A lysine on one helix of the target lies between the two chains of the starting antibody, within reach of both third CDR loops. Around it is a largely helical surface where hydrophobic side chains mix with charged ones. The target is a bacterial putative zinc-finger domain-containing protein, possibly just one domain of it.

Target sequence: MFICKDLVENMMDYIDNELDMKTLEELEKHTSECPECRAFVDTYKRMLELTGKLKDRSFVTPEIRERLKALLKSKIKPC

Starting antibody Fv: VH: QVQLVQSGAEVKKPGASVKVSCKAFGYTFTNFAIHWVRQAPGQGLEWVGWIRPYNGETNYAQKFQGRVTMTRDTSISTAYMELSRLRSDDTAVYYCAREKGFLTPGGIWGQGTMVTVSS VL: DIQMTQSPSSVSASVGDRVTIACRASESVYSFLNWYQQRPGKAPQLLIYAASRLQSGVPSRFSGSGSGTDFTLTINSLQPEDFATYYCQQSLSYPSTFGGGTKLEIK

Backbone model:
């Protein structure tokens, strides 16, 4: 069963190019059926855009990635 | 069976407004954003904006801000795009497209509505 | 706004050929990159999403690759129905911009 708290982990795996097709399809389906999860994904995409504009990818360290993940999880309720 | 059906072609004079409709079939209308994209004759695709039918939230390309209004009527599963103060360079086919999901704005497309603006 | 640059703007090819179309973003779009096919007089149709994922019903001769700023659509063993215009689109940020298109014509 796919739940909202798994969303953050799967989005980070997507950036790392480790998300399989079946999991990606389940993620897409869940976000289409859950407005709160869609809002999270929209926020996540905005963060990715801003991070890319900084030009220095070394700034996005594993530690920063974990802090961002924790922040985003605090915005998601169980669906 | 998922389908978007748009209203018919329109011919307008400069300064007028046009409202294009996009009726959705075969899915839960409130679950997916509807994007609007236009294509001038012989030209490429240009993103106009989107509406989220769930709550009516919209996002417009800056070029159209102040002239475009996107609305929806969830009771008939229909999205609308209204463009005001038309000018000749607004002549285009206007498409509605349902997103596939957060990755992809153009999963399913309507057939297009030709809007011609001429004096 | 993120600019999307496609090349070539047109290509002439024969049935059976392998064709490659390039798309470059002005800044990283990660894998938020989609490819559409538009046949003359028709609405666009989704071919590839998430840079490399084949949309349901799309023949396996189509493939997409790339991430970040540089992307490629490949058509193996070109068929008569593949003569169309192809567009890339970034879906990371709004406005969700398209490339200028690549017209694929029969030689």
């Amino acid at each position: 069963m796919f739940i909202c708290k798994d969303l953050v982990e799967n989005m980070m795996d997507y950036i790392d190019n480790e998300l399989d097709m079946k999991t990606l399809e389940e993620l897409e389906k869940h976000t289409s059926e859950c407005p709160e999860c869609r809002a999270f994904v929209d926020t996540y995409k905005r963060m990715l855009e801003l991070t890319g504009k900084l030009k220095d990818r070394s700034f996005v360290t594993p530690e920063i990635r974990e802090r961002l993940k924790a922040l985003l999880k605090s915005k998601i309720k169980p669906c | 069976q998922v389908q978007l059906v748009q209203s018919g072609a329109e011919v307008k004079k400069p300064g007028a407004s046009v409202k294009v409709s996009c009726k959705a079939f075969g899915y839960t209308f409130t679950n997916f954003a509807i994007h609007w994209v236009r294509q001038a004759p012989g030209q490429g695709l240009e993103w106009v904006g989107w509406i989220r039918p769930y709550n009516g939230e919209t996002n417009y390309a800056q070029k159209f801000q102040g002239r475009v209004t996107m609305t929806r009527d969830t009771s008939i599963s229909t999205a609308y795009m209204e463009l005001s103060r038309l000018r000749s360079d607004d002549t285009a086919v206007y498409y509605c497209a349902r997103e596939k999901g957060f990755l992809t704005p153009g999963g399913i497309w309507g057939q297009g509505t030709m809007v011609t603006v001429s004096s | 706004d993120i600019q999307m640059t496609q090349s070539p703007s047109s290509v002439s090819a024969s049935v059976g050929d392998r064709v490659t179309i390039a798309c470059r973003a002005s800044e990283s779009v990660y894998s938020f990159l989609n490819w559409y096919q538009q046949r003359p007089g028709k609405a666009p149709q989704l071919l590839i999403y998430a840079a490399s994922r084949l949309q349901s019903g799309v023949p396996s001769r189509f493939s997409g690759s790339g991430s970040g700023t540089d992307f490629t659509l490949t058509i193996n063993s070109l068929q008569p129905e593949d003569f169309a215009t192809y567009y890339c689109q970034q879906s990371l940020s709004y406005p969700s911009t398209f490339g200028g298109g690549t017209k694929l014509e029969i030689k």

All structures and outcomes here come from a structural model and remain plausible predictions, untested by experiment. Numbering runs sequentially along each chain, not by an antibody scheme. Antibody residues are labelled VH or VL, and residues without a chain label belong to the target. Each round mutates the baseline, the best design so far.

## Round 1: VL Phe32Asn and VL Ser91Glu

VL Phe32 rests against target Tyr14, Lys45 and Leu48, while the VL Ser91 backbone hydrogen-bonds to Lys45. Mutating both is predicted to impair binding. The model cannot place the variant reliably, so the loss of aromatic packing is only a possible explanation.

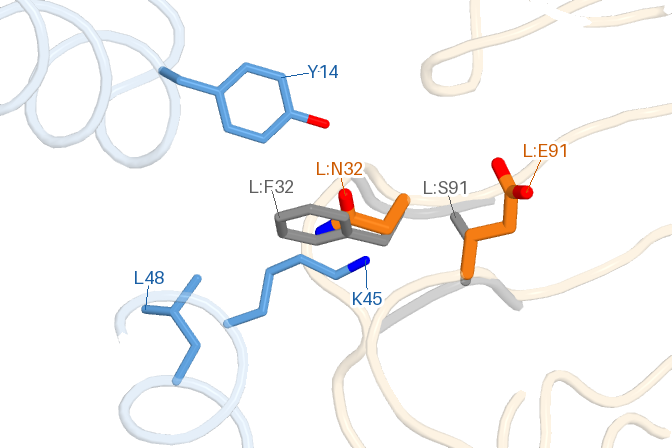
VL Phe32Asn and VL Ser91Glu are overlaid on the baseline pose, with old side chains gray, new ones orange, and target Tyr14, Lys45 and Leu48 blue. Here and below, any dashes link polar atoms that lie close in one sampled model; the text counts only contacts that most of the models share.

## Round 2: VH Arg52Tyr and VH Phe102Met

VH Arg52 forms a salt bridge with Asp42 but sits near the like charge of Arg38. VH Phe102 touches Met11, Leu27, Glu28, Arg38 and Val41, and its backbone bonds to Lys45. Predicted binding is improved, and both mutations enter the baseline.

VH Tyr52 now lies against Arg38. VH Met102 contacts Arg38, Val41 and Asp42, with backbone hydrogen bonds to Glu28, Thr31 and Lys45, while VH Leu103 trades Leu24 for Met11 and Leu27. Relief of charge repulsion and a better-seated CDR-H3 may both contribute.

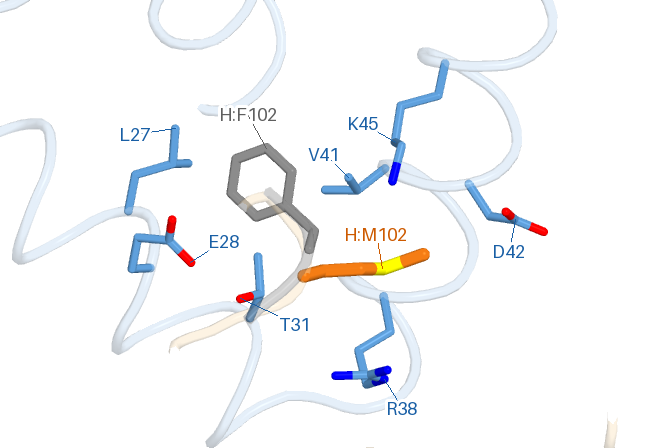
VH Phe102Met is shown with target Glu28, Thr31, Arg38, Val41, Asp42 and Lys45.

## Round 3: VH Gly101Arg and VH Met102Tyr

Both CDR-H3 residues bond to Glu28 through their backbones, and VH Met102 also meets Arg38, Val41 and Asp42. By the model, this variant is far less likely to bind. No dependable pose emerges, but two larger side chains could crowd a loop that runs close to the target.

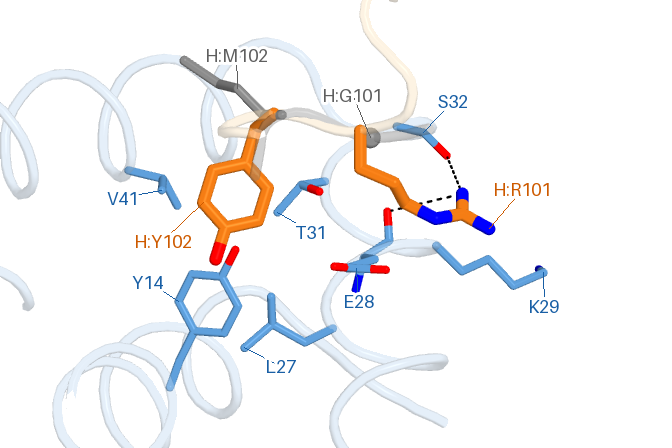
VH Gly101Arg and VH Met102Tyr appear with target Tyr14, Glu28, Thr31 and Val41.

## Round 4: VL Tyr30Ser and VL Phe32Tyr

In CDR-L1, VL Tyr30 touches Ile15 and Leu48 and bonds to the backbones of Leu48 and Gly52. VL Phe32 contacts Met11, Tyr14, Lys45 and Leu48. Predicted binding is reduced, and the new pose is uncertain. Either removing one ring or adding a hydroxyl to the other, in mostly nonpolar surroundings, might be responsible.

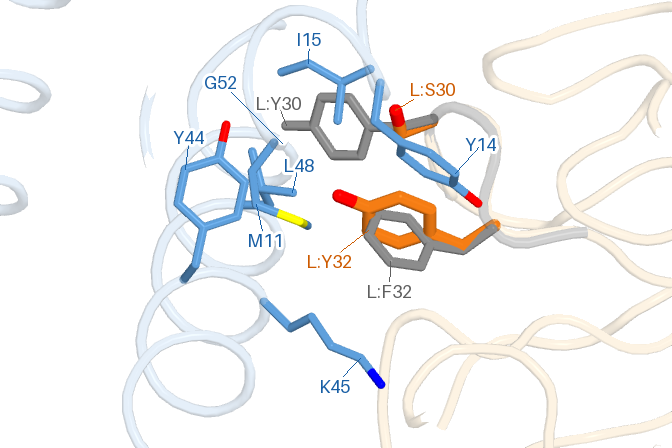
VL Tyr30Ser and VL Phe32Tyr are overlaid on the baseline pose beside target Tyr14, Ile15, Lys45 and Leu48.

## Round 5: VH Glu99Trp and VL Tyr49His

VH Glu99 makes a salt bridge with Arg38, while framework residue VL Tyr49 touches Leu24 and hydrogen-bonds to Glu25. Replacing them is predicted to impair binding severely. The new contacts cannot be assigned with confidence, though tryptophan has no charge with which to preserve the salt bridge.

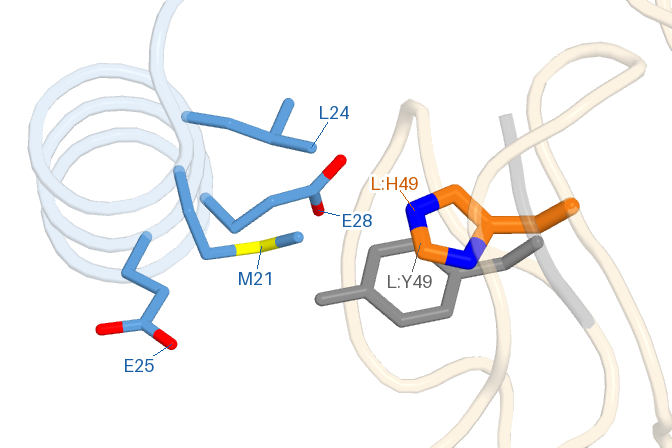
VL Tyr49His is drawn with target Met21, Leu24, Glu25 and Glu28.

## Round 6: VH Phe32Tyr and VH Tyr54Lys

VH Phe32 in CDR-H1 leans on Ser32, and VH Tyr54 in CDR-H2 on Pro35. Predicted binding is greatly improved, making this variant the baseline.

Both contacts persist, and VH Lys54 adds a hydrogen bond to the Glu33 backbone, although VL Ser31 lets go of Tyr14 and Asn17. Lysine plausibly suits an exposed carbonyl at an acidic helix end, but this round does not separate the two mutations.

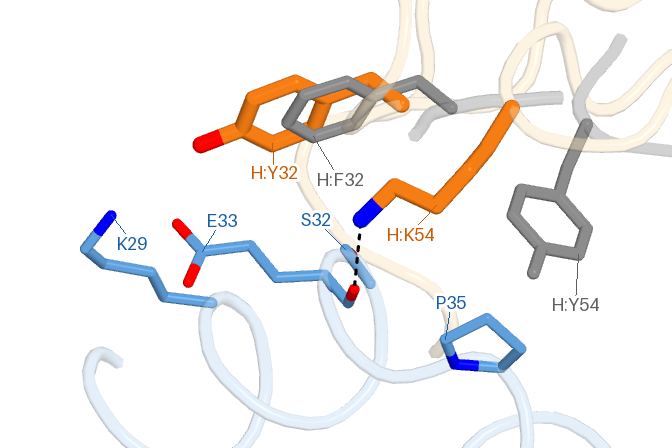
VH Phe32Tyr and VH Tyr54Lys are shown near target Lys29, Ser32, Glu33 and Pro35.

## Round 7: VH Thr104Gln and VL Tyr30Thr

VH Thr104 hydrogen-bonds to Glu28, and VL Tyr30 reaches Ile15, Leu48 and Gly52. Predicted binding is essentially unchanged, so the baseline stays.

VH Gln104 bonds to Tyr14, and VL Thr30 retains only Leu48. VH Lys100 gains a salt bridge with Glu28 as VH Met102 shifts its contacts, suggesting that gains and losses roughly cancel.

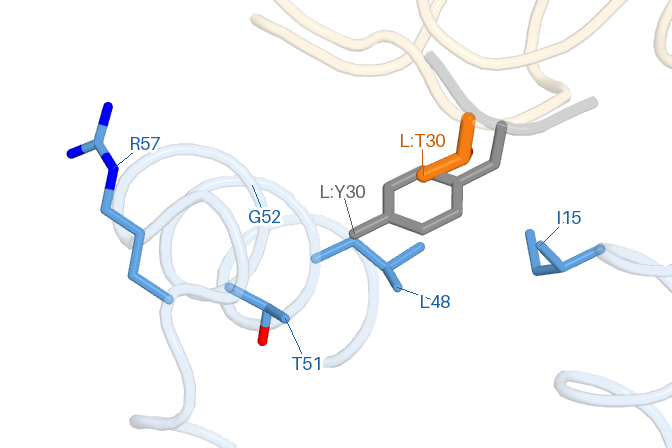
VL Tyr30Thr appears with target Ile15, Leu48, Thr51 and Gly52.

## Round 8: VL Ser91Asn and VL Ser96Tyr

In CDR-L3, the VL Ser91 backbone bonds to Lys45, whereas VL Ser96 has no consistent partner on the target. The variant is more likely to bind, by the model, and both mutations are carried forward.

VL Asn91 keeps the backbone bond, VL Tyr96 adds its own hydrogen bond to Lys45, and VL Tyr94 settles against Asp42. Tyrosine's longer reach may help offset some contacts lost in CDR-H3, though neither mutation is tested alone.

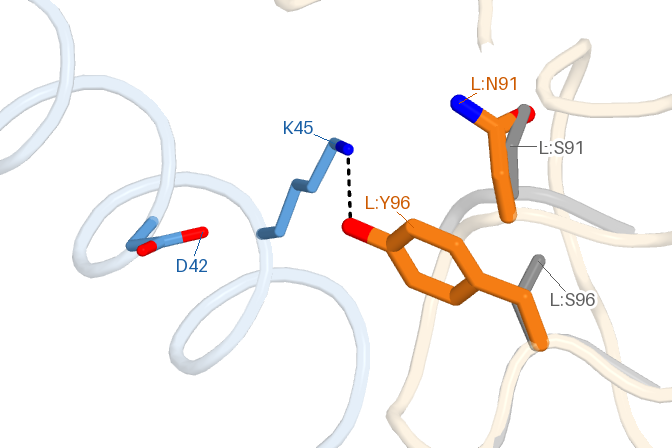
VL Ser91Asn and VL Ser96Tyr are drawn with target Asp42 and Lys45.

## Round 9: VH Gly101Phe and VL Arg53Pro

The VH Gly101 backbone bonds to Glu28. In CDR-L2, VL Arg53 bonds to the Leu19 backbone and touches Leu24. Predicted binding is sharply reduced.

VH Phe101 meets Leu24, Leu27 and Glu28, and VL Pro53 meets Met21 and Leu24. The hydrogen bonds at these positions disappear, as do those from VH Tyr52 to Ser32 and Glu33. The added packing apparently cannot replace them.

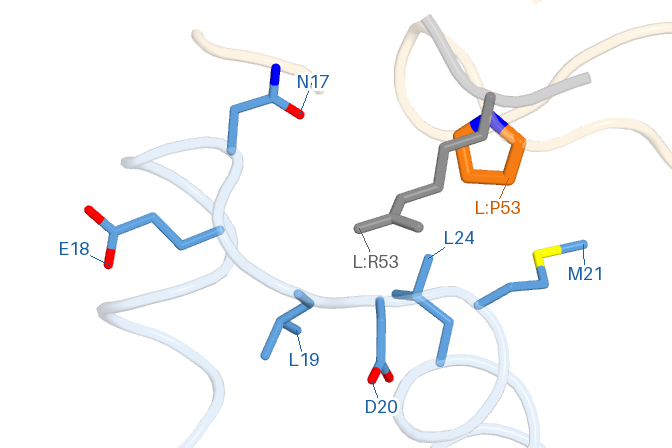
VL Arg53Pro is shown beside target Leu19, Met21 and Leu24.

## Round 10: VH Glu99Tyr and VH Met102Ser

VH Glu99 pairs with Arg38, while VH Met102 lies across Thr31, Arg38 and Val41. The model makes this variant much less likely to bind.

VH Tyr99 finds no lasting contact. VH Ser102 makes backbone bonds to Glu28 and Lys45 but packs only against Val41. Arg38 thus loses both a countercharge and nonpolar cover, a likely source of the penalty.

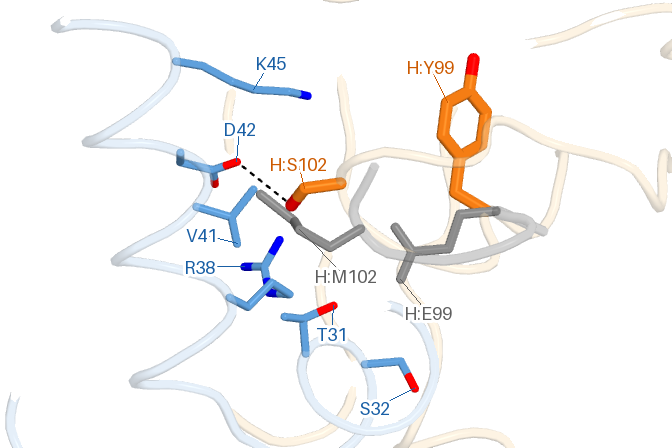
VH Glu99Tyr and VH Met102Ser appear with target Thr31, Arg38, Val41 and Lys45.

## Round 11: VH Gly101Arg and VH Thr104Leu

VH Gly101 holds Glu28 through its backbone, and VH Thr104 now only grazes Tyr14 and Glu28. These mutations are predicted to impair binding strongly.

VH Arg101 forms a salt bridge with Glu28 and bonds to Tyr14 and Asn17, while VH Leu104 has no regular partner. However, VH Met102 loses Thr31 and VL Phe32 loses Tyr14. Making room for arginine may disturb the neighboring packing.

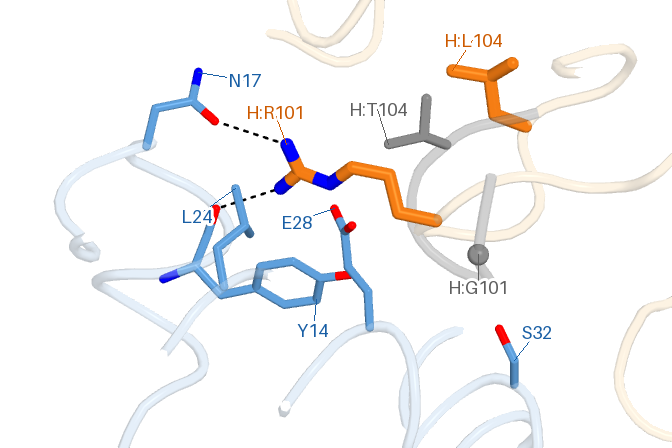
VH Gly101Arg and VH Thr104Leu are drawn with target Tyr14, Asn17, Leu24 and Glu28.

## Round 12: VH Leu103Phe and VL Asn91Pro

VH Leu103 nestles among Met11, Tyr14, Leu27 and Glu28, and the VL Asn91 backbone bonds to Lys45. Predicted binding is reduced.

Both replacements keep those contacts, and VH Phe103 adds Val41, so the local contacts do not explain the result. Farther away, VL Tyr30 loses its bond to Gly52 and VL Leu92 leaves Glu49, perhaps reflecting a shift in VL.

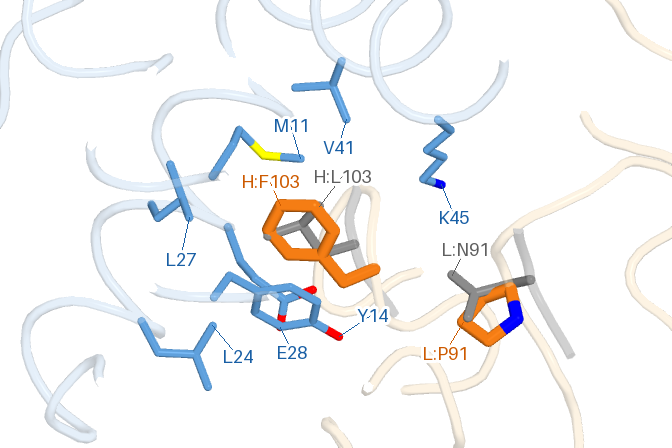
VH Leu103Phe and VL Asn91Pro are shown with target Met11, Tyr14, Leu27, Val41 and Lys45.

## Round 13: VH Tyr52Thr and VL Phe32Trp

VH Tyr52 bonds to the backbones of Ser32 and Glu33 and rests on Pro35 and Arg38. VL Phe32 touches Tyr14, Ile15, Lys45 and Leu48. Binding becomes far less likely, by the model.

VH Thr52 keeps only Arg38, and both VL Trp32 and VL Ser31 lose Ile15. Threonine is probably too short to reach the target backbone, and tryptophan may fit its patch less well.

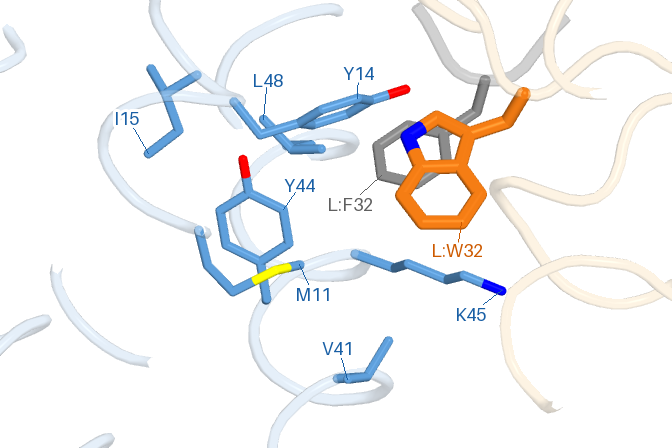
VL Phe32Trp appears among target Tyr14, Ile15, Lys45 and Leu48.

## Round 14: VH Asn31Tyr and VL Arg53Gly

VH Asn31 touches Glu33, while VL Arg53 engages Leu19 and Leu24. The pair of mutations is predicted to impair binding.

VH Tyr31 still meets Glu33, but VL Gly53 no longer holds the target. Hydrogen bonds to the Glu33 and Gly52 backbones also vanish, losses that probably outweigh new contacts with Tyr14 and Asp42.

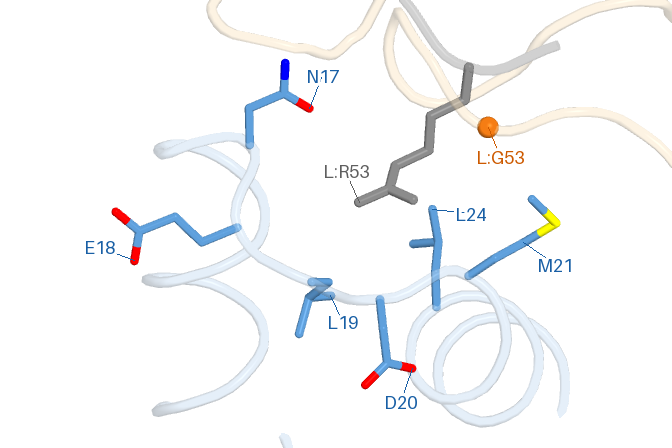
VL Arg53Gly is drawn near target Leu19, Met21 and Leu24.

## Round 15: VL Ser31Arg and VL Ala50Lys

VL Ser31 bonds to the Ile15 backbone, and VL Ala50 sits against Tyr14. By the model, the variant is less likely to bind.

VL Arg31 gives up that bond and touches Asn17, while VL Lys50 bonds to Tyr14 and Asn17. Confining two long, positive side chains here may cost more than their contacts return.

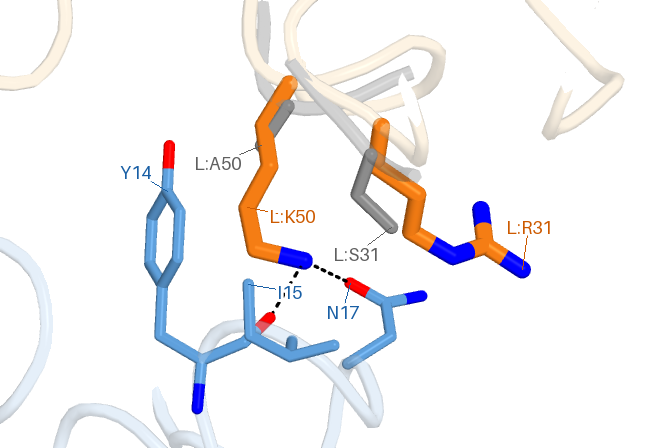
VL Ser31Arg and VL Ala50Lys are shown with target Tyr14, Ile15 and Asn17.

## Round 16: VH Lys54His and VH Leu103Phe

VH Lys54 bonds to the Glu33 backbone and touches Pro35, and VH Leu103 contacts Met11, Tyr14, Leu27 and Glu28. Predicted binding is greatly reduced.

VH His54 retains only Pro35, and VH Tyr52 also loses its bond to Glu33. VH Phe103 extends to Thr31 and Val41, while CDR-L1 loses Ile15. Lost hydrogen bonding and central crowding could both matter.

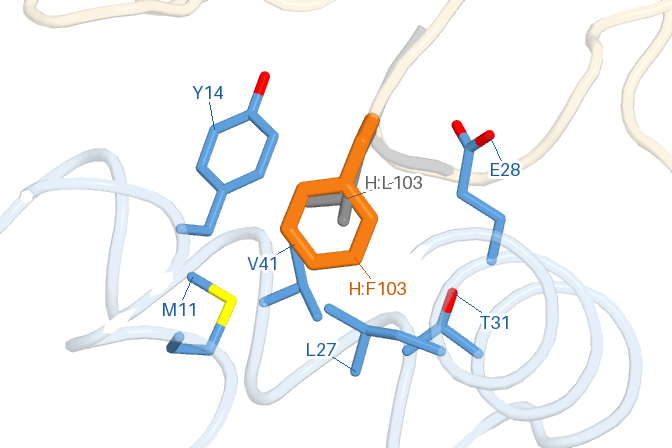
VH Leu103Phe appears with target Met11, Tyr14, Leu27, Glu28, Thr31 and Val41.

## Round 17: VH Ala33Asp and VH Lys54Tyr

VH Ala33 just brushes Arg38, while VH Lys54 engages Glu33 and Pro35. Mutating them is predicted to impair binding severely.

VH Asp33 and VH Glu57 gain salt bridges with Arg38. Yet VH Tyr54 keeps only Pro35, and VH Tyr52 loses its bonds to Ser32 and Glu33. Extra charge pairing seems a poor exchange for hydrogen bonds at this helix end.

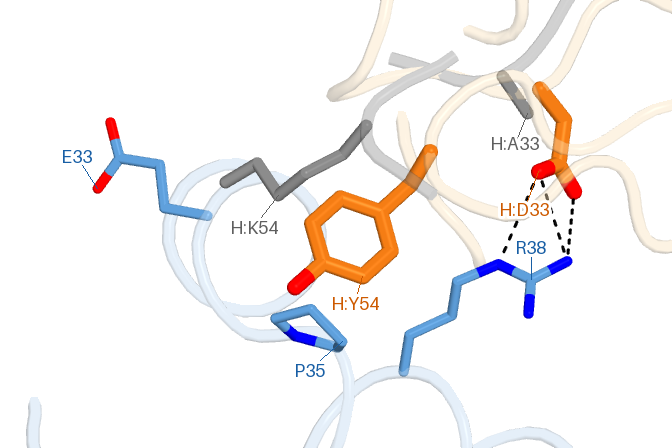
VH Ala33Asp and VH Lys54Tyr are drawn with target Glu33, Pro35 and Arg38.

## Round 18: VL Tyr30Thr and VL Tyr96Gly

VL Tyr30 rests on Leu48 and bonds to the backbones of Leu48 and Gly52, while VL Tyr96 bonds to Lys45. Predicted binding is reduced.

VL Thr30 touches only Ile15, VL Gly96 has no stable contact, and VL Phe32 loses Leu48. Since VL Tyr30Thr is tolerated in round 7, the loss of VL Tyr96 is the likelier cause, although the backgrounds differ.

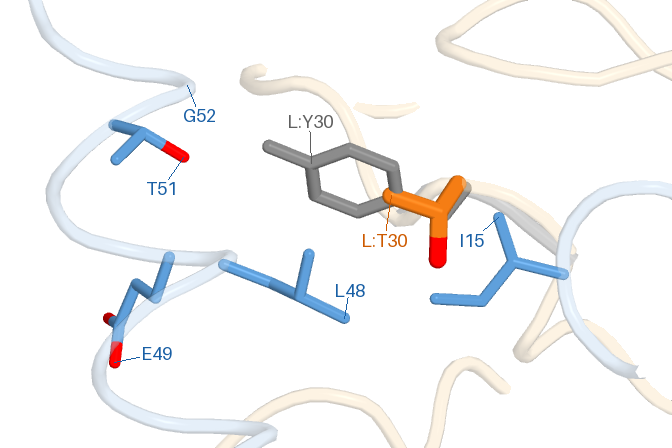
VL Tyr30Thr is shown beside target Ile15, Leu48, Glu49 and Gly52.

## The resulting design

The best design overall is the baseline set in round 8, which the model finds far more likely to bind than the starting Fv. It carries Phe32Tyr, Arg52Tyr, Tyr54Lys and Phe102Met in VH, with Ser91Asn and Ser96Tyr in VL, and its interface is predicted with confidence.

Final sequence: VH: QVQLVQSGAEVKKPGASVKVSCKAFGYTFTNYAIHWVRQAPGQGLEWVGWIYPKNGETNYAQKFQGRVTMTRDTSISTAYMELSRLRSDDTAVYYCAREKGMLTPGGIWGQGTMVTVSS VL: DIQMTQSPSSVSASVGDRVTIACRASESVYSFLNWYQQRPGKAPQLLIYAASRLQSGVPSRFSGSGSGTDFTLTINSLQPEDFATYYCQQNLSYPYTFGGGTKLEIK

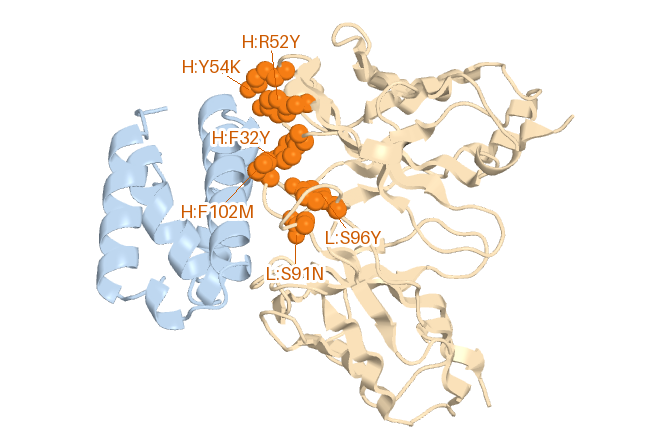
The whole final complex shows the target in pale blue and the antibody in pale orange, with side chains that differ from the start as orange spheres.

At the center of this site, the predictions favor a close-fitting CDR-H3: acidic VH Glu99 opposite Arg38, tiny VH Gly101 against Glu28, flexible VH Met102 over Thr31, Arg38 and Val41, and aliphatic VH Leu103 among Met11, Tyr14 and Leu27. Beside it, they favor long hydrogen-bond donors, VH Tyr52 and VH Lys54, that reach the target backbone around Ser32 and Glu33.

On the other chain, the model prefers the plain aromatic ring of VL Phe32 against Tyr14, Ile15 and Leu48, with VL Tyr96 and the VL Asn91 backbone bonding to Lys45. Small side chains suit VL positions 31 and 50, and the long VL Arg53 reaches the Leu19 backbone.

Because the mutations come in pairs, each preference is an inference. Taken together, the predictions argue against bulk at VH position 101, aromatic rings at VH positions 99 and 103, positive charge beside Arg38, and new contacts gained at the expense of hydrogen bonds to the target backbone.